Biochemist: The target is a carrier domain-containing protein from Streptomyces: MHTKQLTDTIIAFWERATGEDGLTPEDNFFDLGGDSLTAATILALVQREYGLEAELSLIFDNPTVEEFVESLDEKLTTAPHQGADV

The starting antibody Fv, numbered sequentially along each chain, is: VH: EVQLVESGGGLVQPGRSLRLSCTASGFTLSYYLISWVRQAPGKGLEWVAEILGIDDFSHTEYAESVKGRFTISRDDSKSIVYLQMNSLRTEDTALYYCTRFPHYPRTGRGKELDGTGVWGKGTTVTVSS VL: DIQMTQSPSSVSASVGDRVTITCRASQSVYSVLNWYQQKPGKAPKLLIYAASNLQSGVPSRFSGSGSGTDFTLTISSLQPEDFASYFCQQDSSRTVTFGGGTKVEME

Computed backbone of the complex, before any changes:
């Protein structure tokens, strides 16, 4: 499942949380004015979509869209859902 | 304007339940994070729980001291956030505040969101034999 | 939960004094740290957000600094209305924690 679809979904979540349009993988959370509420919103959307509960540090430590997607994909790959993959 | 008003506090015996209400006005609850923070007499502030509503989905978090006993919920149609407190203990005695923490986005290109923080006046819960 | 250790727990000071309050986190909270002032019988009032940003309407004698685990609130010249309790608060994780508070009292 990789990369392109996850990236597009995460961009949509970031756009919803920040109120920005036209984000790219290079956009940085802090440059967009992200704060704790923005981070909590993104992670709540991730939880709703993927069932993953993540700490806000996932965004703060990986502040670009592509860094966040990379780290998120790693967590989704190691989650118990691997056996359900078809 | 933007206002939060708590209600439902009172005197209860240990082991009983109580439900607090936080009525919001001047904004809609969806996409705002609402928290309960308590302060025991003469003590500091202790965060209790929070809820962030995203349409029909609610994200909730709880302090370890109340996990399993307290439940935070919301009713958007009434603009109310609830705190259901079960199995109350004497150490739950406090003034309970409902609050929306401030949020200040800093972007050169994005739209600014209303980030005004707000605290209610609190409602007192006393748990005593 | 992230432990927030605030010191001192109280300080006796006079009008005009420089007062420094510190807050130490048990792990990095990045710069996601707020400072509040609370007077008896009142709800807390935000002074500083994101470690160093002064809230609108707060006098410039208040300043915040730090990142990661060590943070400082400074009142450069204490005024009569500044005798109050002060709390730090981290909001960098799914749970929120406050420091134990610092009571600033008249000497």
């Amino acid at each position: 499942m990789h990369t392109k679809q996850l990236t597009d979904t995460i961009i949509a979540f970031w756009e919803r949380a920040t109120g920005e349009d036209g984000l790219t993988p290079e956009d940085n959370f802090f440059d967009l004015g992200g704060d704790s509420l923005t981070a909590a919103t993104i992670l709540a959307l991730v939880q709703r979509e993927y069932g993953l509960e993540a700490e806000l540090s996932l965004i703060f430590d990986n502040p670009t869209v592509e860094e966040f997607v990379e780290s998120l994909d790693e967590k989704l790959t190691t989650a118990p859902h691997q056996g359900a993959d078809v | 304007e933007v206002q939060l008003v708590e209600s439902g506090g009172g005197l209860v015996q240990p082991g009983r339940s109580l439900r607090l209400s936080c009525t919001a006005s001047g904004f809609t609850l969806s996409y705002y994070l609402i928290s309960w923070v308590r302060q025991a007499p003469g003590k500091g502030l202790e965060w209790v729980a929070e809820i962030l509503g995203i349409d029909d989905f609610s994200h909730t978090e709880y302090a370890e001291s109340v996990k399993g006993r307290f439940t935070i919920s919301r009713d958007d149609s009434k603009s109310i956030v609830y705190l259901q407190m079960n199995s109350l203990r004497t150490e739950d005695t406090a003034l309970y505040y409902c609050t929306r923490f401030p949020h200040y986005p800093r972007t050169g290109r994005g739209k600014e969101l209303d980030g005004t923080g707000v605290w209610g006046k609190g409602t007192t819960v006393t748990v005593s034999s | 939960d992230i432990q927030m250790t605030q010191s001192p727990s109280s300080v006796s000071a006079s009008v005009g004094d420089r007062v420094t309050i510190t807050c130490r986190a048990s792990q990095s909270v990045y710069s996601v740290l707020n400072w509040y002032q609370q007077k008896p019988g009142k709800a807390p009032k935000l002074l500083i957000y994101a470690a160093s940003n002064l809230q609108s309407g707060v006098p410039s004698r208040f300043s915040g600094s730090g990142s990661g685990t060590d943070f400082t609130l400074t009142i450069s010249s204490l005024q009569p209305e500044d005798f109050a309790s002060y709390f730090c608060q981290q909001d960098s994780s799914r749970t929120v924690t406050f420091g134990g508070g610092t009571k600033v009292e008249m000497e």

Structural biologist: All structures and effects here are computed predictions, not measurements, and real binding may differ.

Biochemist: With H: and L: marking the binder's heavy and light chains, and target residues unprefixed, does H:D55N reduce affinity?

Structural biologist: Yes, the prediction is a sharp reduction. H:D55 in CDR-H2 forms salt bridges with R16 and R48, whereas the variant has no reliable pose. Asparagine keeps the size but drops the charge, which those arginines probably require.

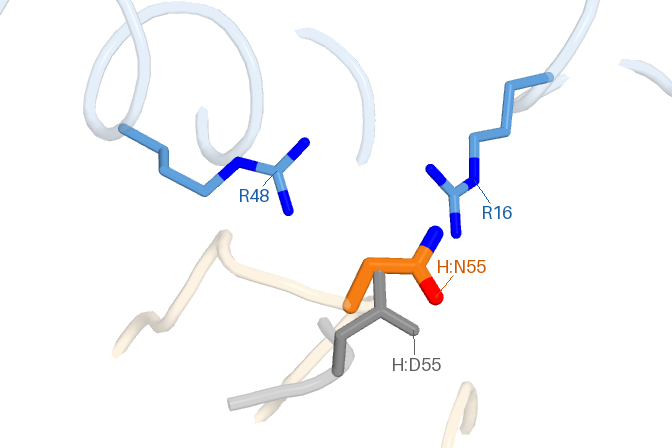
H:D55N laid onto the earlier pose, with the old side chain gray, the new one orange, and target R16 and R48 blue. The close-ups each come from a single predicted structure, whose polar contacts are dashed; a bond that most other predictions lack is treated as absent in the text.

Biochemist: Is L:Y30W + L:R94S harmful or helpful?

Structural biologist: Neither, apparently, in the model. L:Y30 leaves F60 and D61, and tryptophan lies against F30 and P63 in a shifted pose. Serine gives up L:R94's bonds to E53 and E55. New heavy-chain packing against L37, L43 and L56 may compensate.

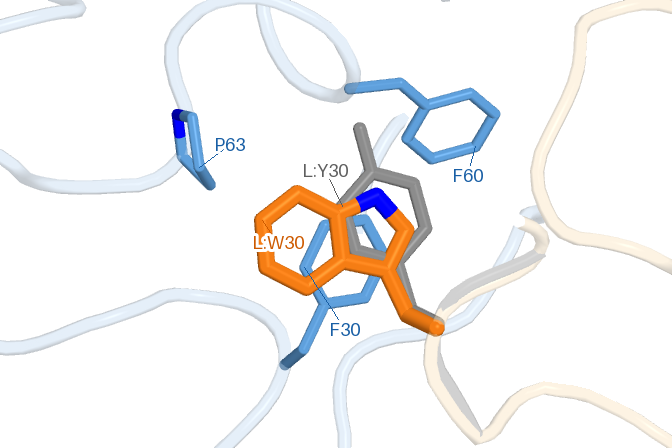
L:Y30W in the new pose, with target F30, F60 and P63.

Biochemist: How does H:T107Y change affinity?

Structural biologist: It probably leaves predicted affinity unchanged. This CDR-H3 threonine hydrogen-bonds to E20 and rests on L32, while tyrosine finds no lasting partner, so those contacts seem dispensable.

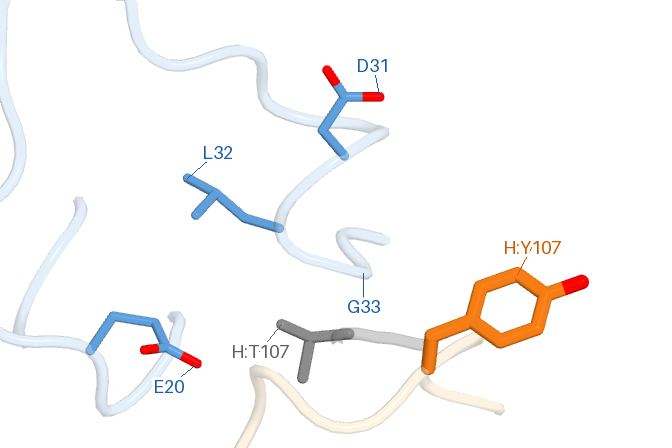
H:T107Y with target E20 and L32.

Biochemist: How does H:L52T alter the interaction?

Structural biologist: The modelled interaction is greatly diminished. H:L52 in CDR-H2 covers A40 and T41 on a target helix; with threonine, no dependable pose emerges. A shorter, more polar side chain likely cannot fill that space.

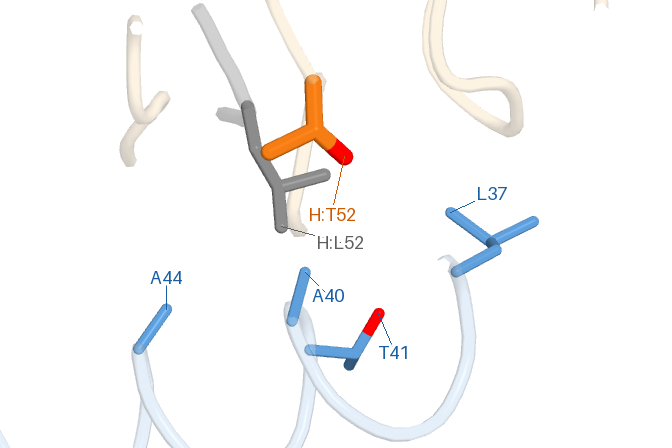
H:L52T with target L37, A40, T41 and A44.

Biochemist: Does H:F57V + H:T107I strengthen binding?

Structural biologist: No, predicted binding gets much weaker. H:F57 lies across A44, Q47 and R48, and H:T107 bonds to E20, but the variant cannot be placed confidently. I suspect the lost ring, since H:107 tolerates tyrosine, though neither substitution is isolated.

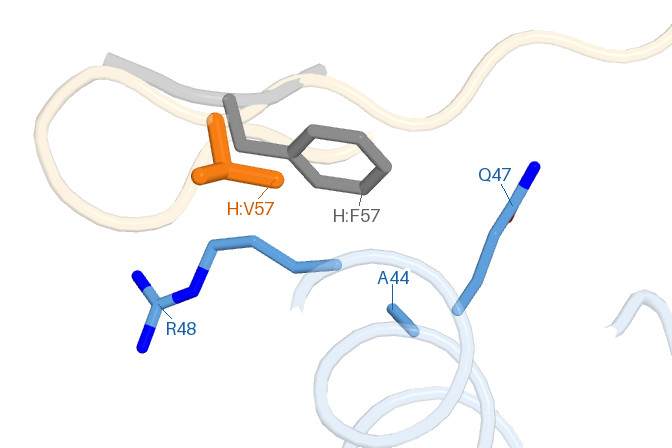
H:F57V on the earlier pose, with target A44, Q47 and R48.

Biochemist: What verdict would you give H:F57Y + H:R109W?

Structural biologist: Neutral; computed binding is flat. The pose shifts: tyrosine keeps A44, adds A40, L43 and L56, and bonds to A54's backbone. H:109 goes from brushing E20 to lying against R16 and T41. Lost hydrogen bonds to D35 and D61 may cancel these gains.

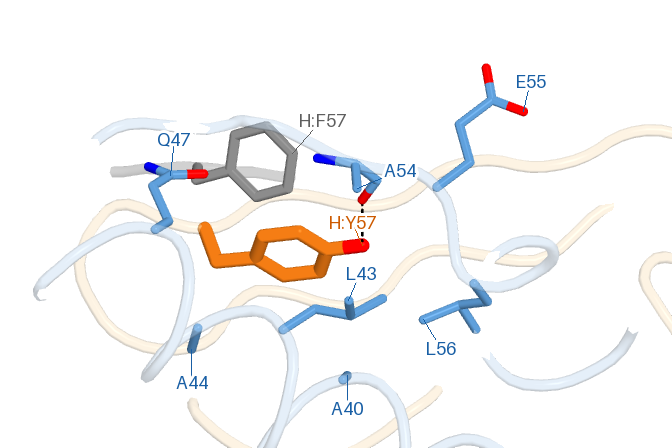
H:F57Y in the new pose, with target A40, L43, A44, A54 and L56.

Biochemist: Does H:Y31N reduce affinity?

Structural biologist: No, it raises predicted affinity, and this variant replaces the start as the incumbent. The CDR-H1 tyrosine bonds to R16 and touches T41, while asparagine only grazes R16 and L37. H:T107's bond to E20 also goes, so the contacts don't explain the gain.

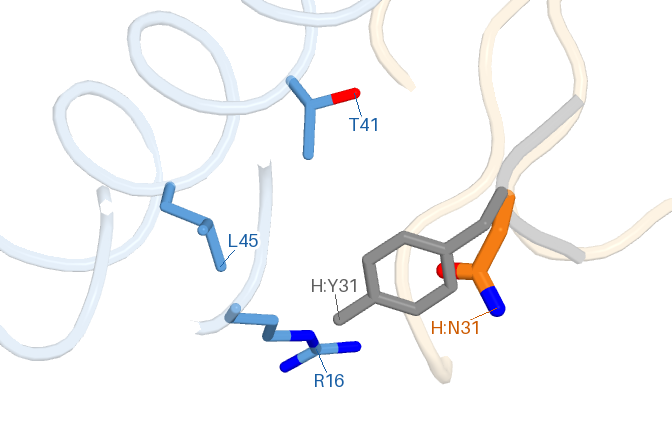
H:Y31N with target R16, T41 and L45.

Biochemist: Is H:R106Y + H:R109L harmful or helpful?

Structural biologist: Very harmful, the prediction suggests. In CDR-H3, H:R106 skims L32 and G33, and H:R109 rests against E20; the variant has no trustworthy pose. Removing two positive charges beside an acidic surface may be responsible.

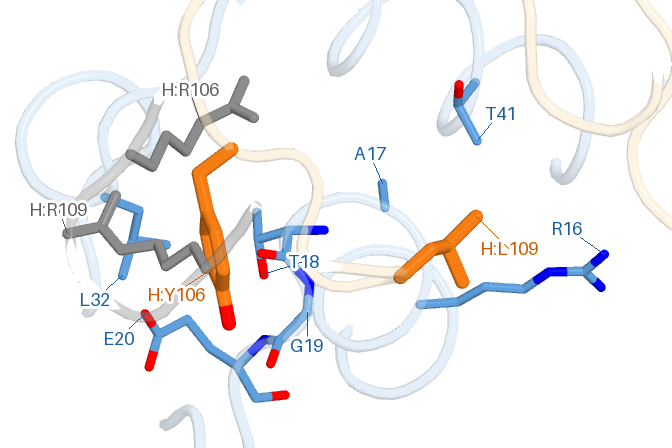
H:R106Y + H:R109L on the earlier pose, with target R16, E20 and L32.

Biochemist: How does H:R109N + H:L113R change affinity?

Structural biologist: It probably raises it, by prediction, and both join the incumbent. Asparagine keeps the contact with E20 and adds a hydrogen bond. H:113 only brushes L37 before and after, though arginine may suit the acidic surroundings. Either substitution could be responsible.

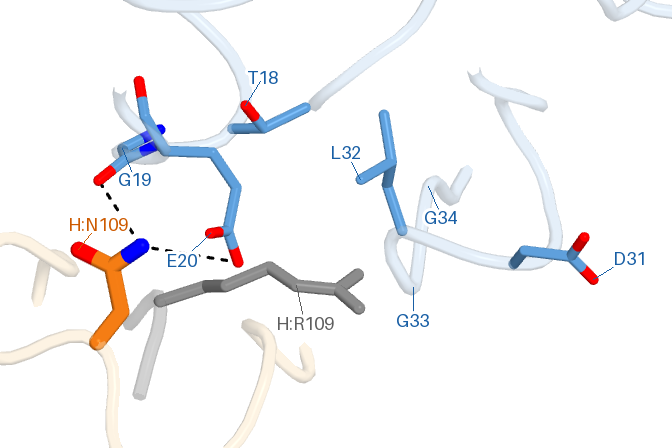
H:R109N with target E20, D31 and L32.

Biochemist: How does L:Y30T + L:R94F alter the interaction?

Structural biologist: The computed interaction is diminished. L:30 trades S57, F60 and D61 for F30, and L:94 trades its bonds to E53 and E55 for packing against L56 and F60. The pose shifts and H:D55 loses its bridge to R16. The new nonpolar contacts apparently don't repay the polar losses.

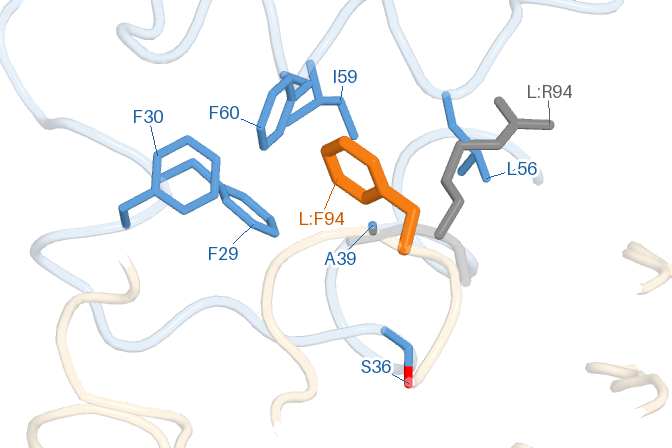
L:R94F in the new pose, with target L56 and F60.

Biochemist: Does H:D55Q + L:S92I strengthen binding?

Structural biologist: No, binding is expected to be far weaker, with no credible pose. L:S92 in CDR-L3 only skirts S36, L56, S57 and F60. Isoleucine might crowd them, but the likelier cause is that neutral glutamine cannot form salt bridges with R16 and R48.

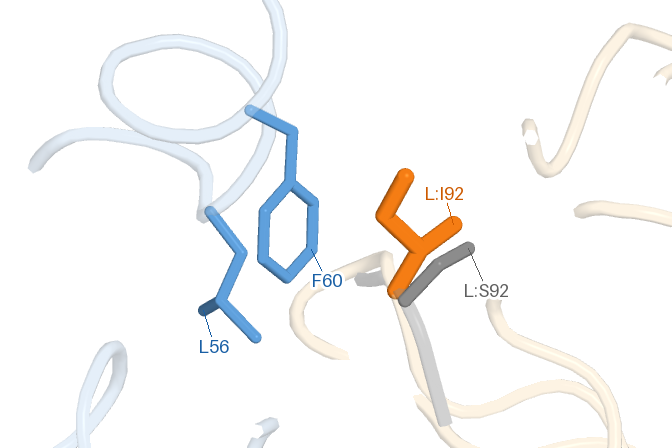
L:S92I on the earlier pose, with target L56 and F60.

Biochemist: What is your verdict on H:L33Y?

Structural biologist: Unfavourable; predicted binding goes down. This CDR-H1 leucine hardly reaches L37 and A40, while tyrosine presses against A40. Hydrogen bonds to L32 and T38 appear elsewhere, but H:H103 loses its bond to D35. The larger ring may disturb its neighbours' fit.

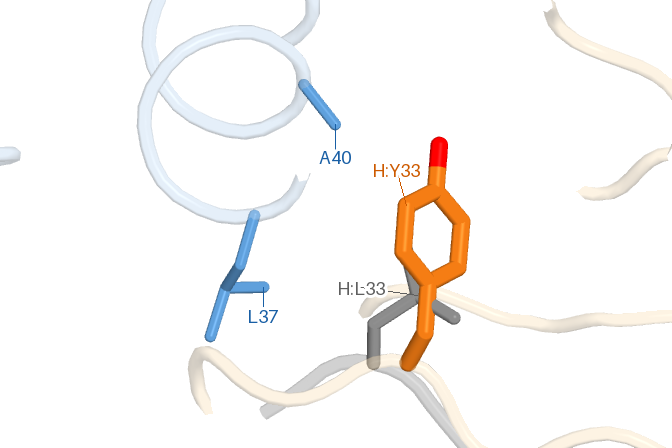
H:L33Y with target L37 and A40.

Biochemist: Does H:N109P reduce affinity?

Structural biologist: No, modelled affinity stays about as it is, and the incumbent stands. Proline gives up asparagine's bond to E20 and makes no stable contact, suggesting that bond contributes little.

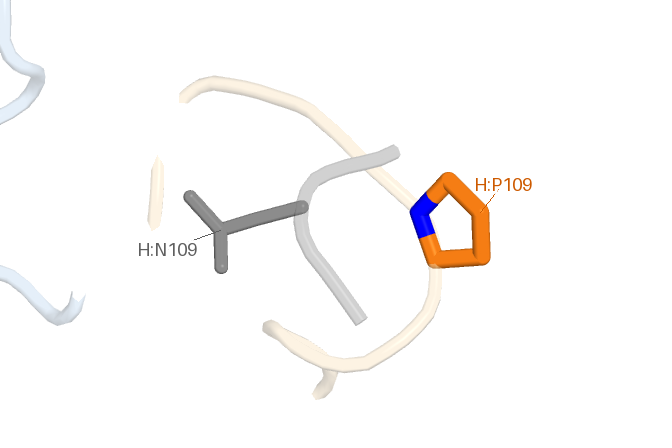
H:N109P in the new pose, with no target residue close enough to draw.

Biochemist: Is H:L33I + H:D55Y harmful or helpful?

Structural biologist: Apparently very harmful in the model, which finds no convincing pose. H:L33 has only glancing contact with L37 and A40, so suspicion falls again on removing the charge facing R16 and R48, although isoleucine may contribute.

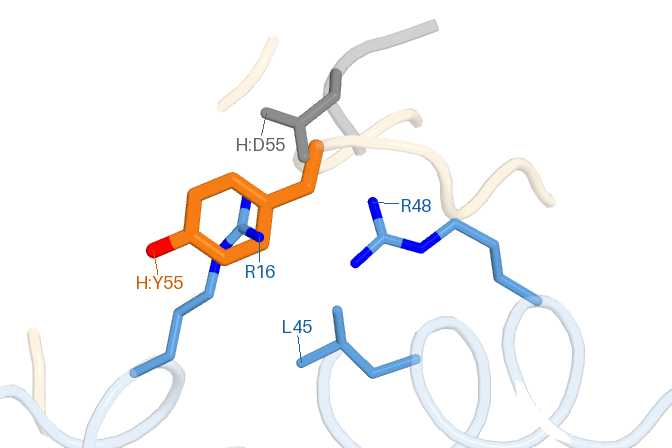
H:D55Y on the earlier pose, with target R16, L45 and R48.

Biochemist: How does H:Y104S + H:N109R change affinity?

Structural biologist: It probably raises predicted affinity, and both enter the incumbent. Serine keeps tyrosine's backbone bond to D35. The restored arginine loses the hydrogen bond to E20 but still rests there, bonding to D21's backbone and forming a salt bridge with D27. Nearby, H:G108 bonds to L32, and H:R113 to G33 and D35. CDR-H3 seems to fit this acidic surface better, though the trial doesn't separate the two substitutions.

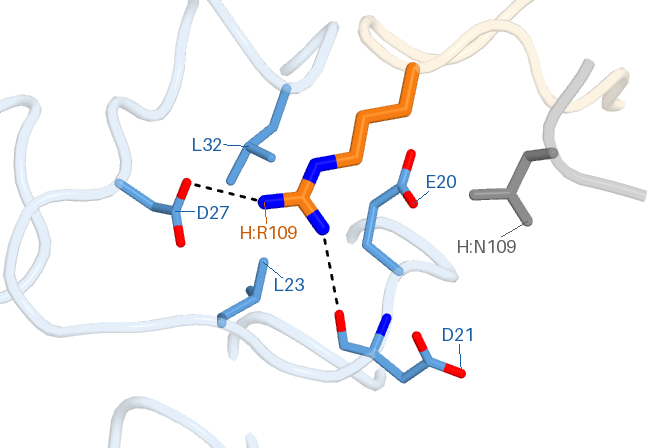
H:N109R in the new pose, with target E20, D21 and D27.

Biochemist: How does H:F57V + H:S104Y alter the interaction?

Structural biologist: The predicted interaction is severely diminished. The incumbent has H:F57 against A44, Q47 and R48 and H:S104's backbone bonded to D35; the variant's placement is uncertain. Earlier designs dock with H:Y104, whereas neither valine variant docks reliably, which points to the missing ring.

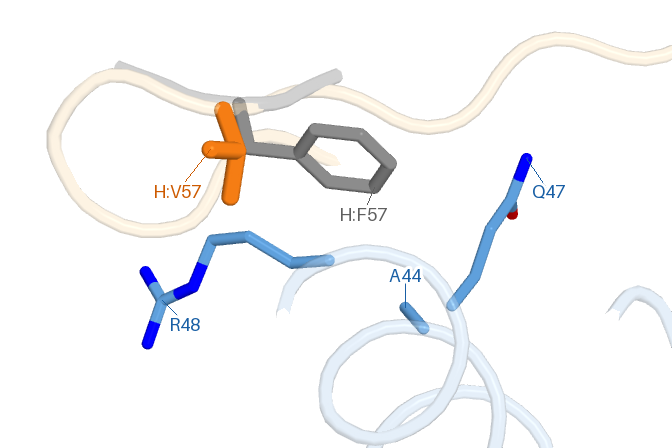
H:F57V on the earlier pose, with target A44, Q47 and R48.

Biochemist: Which design comes out best?

Structural biologist: The one carrying H:Y31N + H:Y104S + H:L113R, with H:109 back to arginine. It is predicted to bind far better than the start, with a confident interface: VH: EVQLVESGGGLVQPGRSLRLSCTASGFTLSNYLISWVRQAPGKGLEWVAEILGIDDFSHTEYAESVKGRFTISRDDSKSIVYLQMNSLRTEDTALYYCTRFPHSPRTGRGKERDGTGVWGKGTTVTVSS VL: DIQMTQSPSSVSASVGDRVTITCRASQSVYSVLNWYQQKPGKAPKLLIYAASNLQSGVPSRFSGSGSGTDFTLTISSLQPEDFASYFCQQDSSRTVTFGGGTKVEME

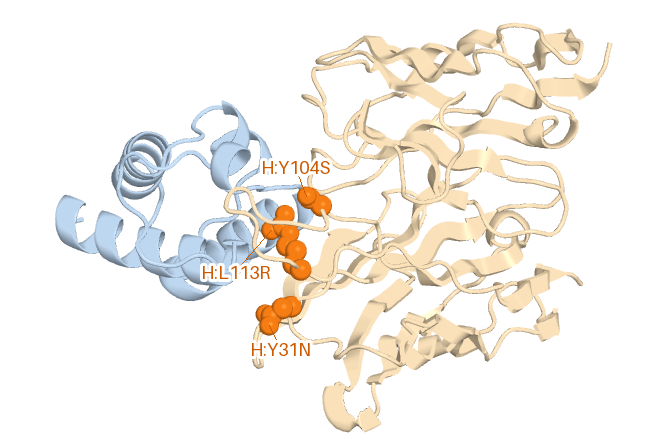
The final complex, target pale blue and binder pale orange, with side chains that differ from the start as orange spheres.

Biochemist: What does this target want from a binder?

Structural biologist: The predictions favour a CDR-H2 with aspartate at H:55 to pair with R16 and R48, leucine at H:52 over A40 and T41, and an aromatic ring at H:57 against A44. H:I54 adds nonpolar packing alongside.

They also favour a positively charged CDR-H3, with H:R109 meeting D27 and H:R113 joining H:H103 at D35. Smaller polar residues suffice at H:31 and H:104. On the light chain, the best design keeps L:Y30 against F60 and D61, and L:R94 paired with E53, though tryptophan and serine together are tolerated there.

The predictions argue against neutralising H:55, shrinking H:52 or H:57, putting tyrosine at H:33, removing the H:106 and H:109 arginines together, or combining threonine at L:30 with phenylalanine at L:94.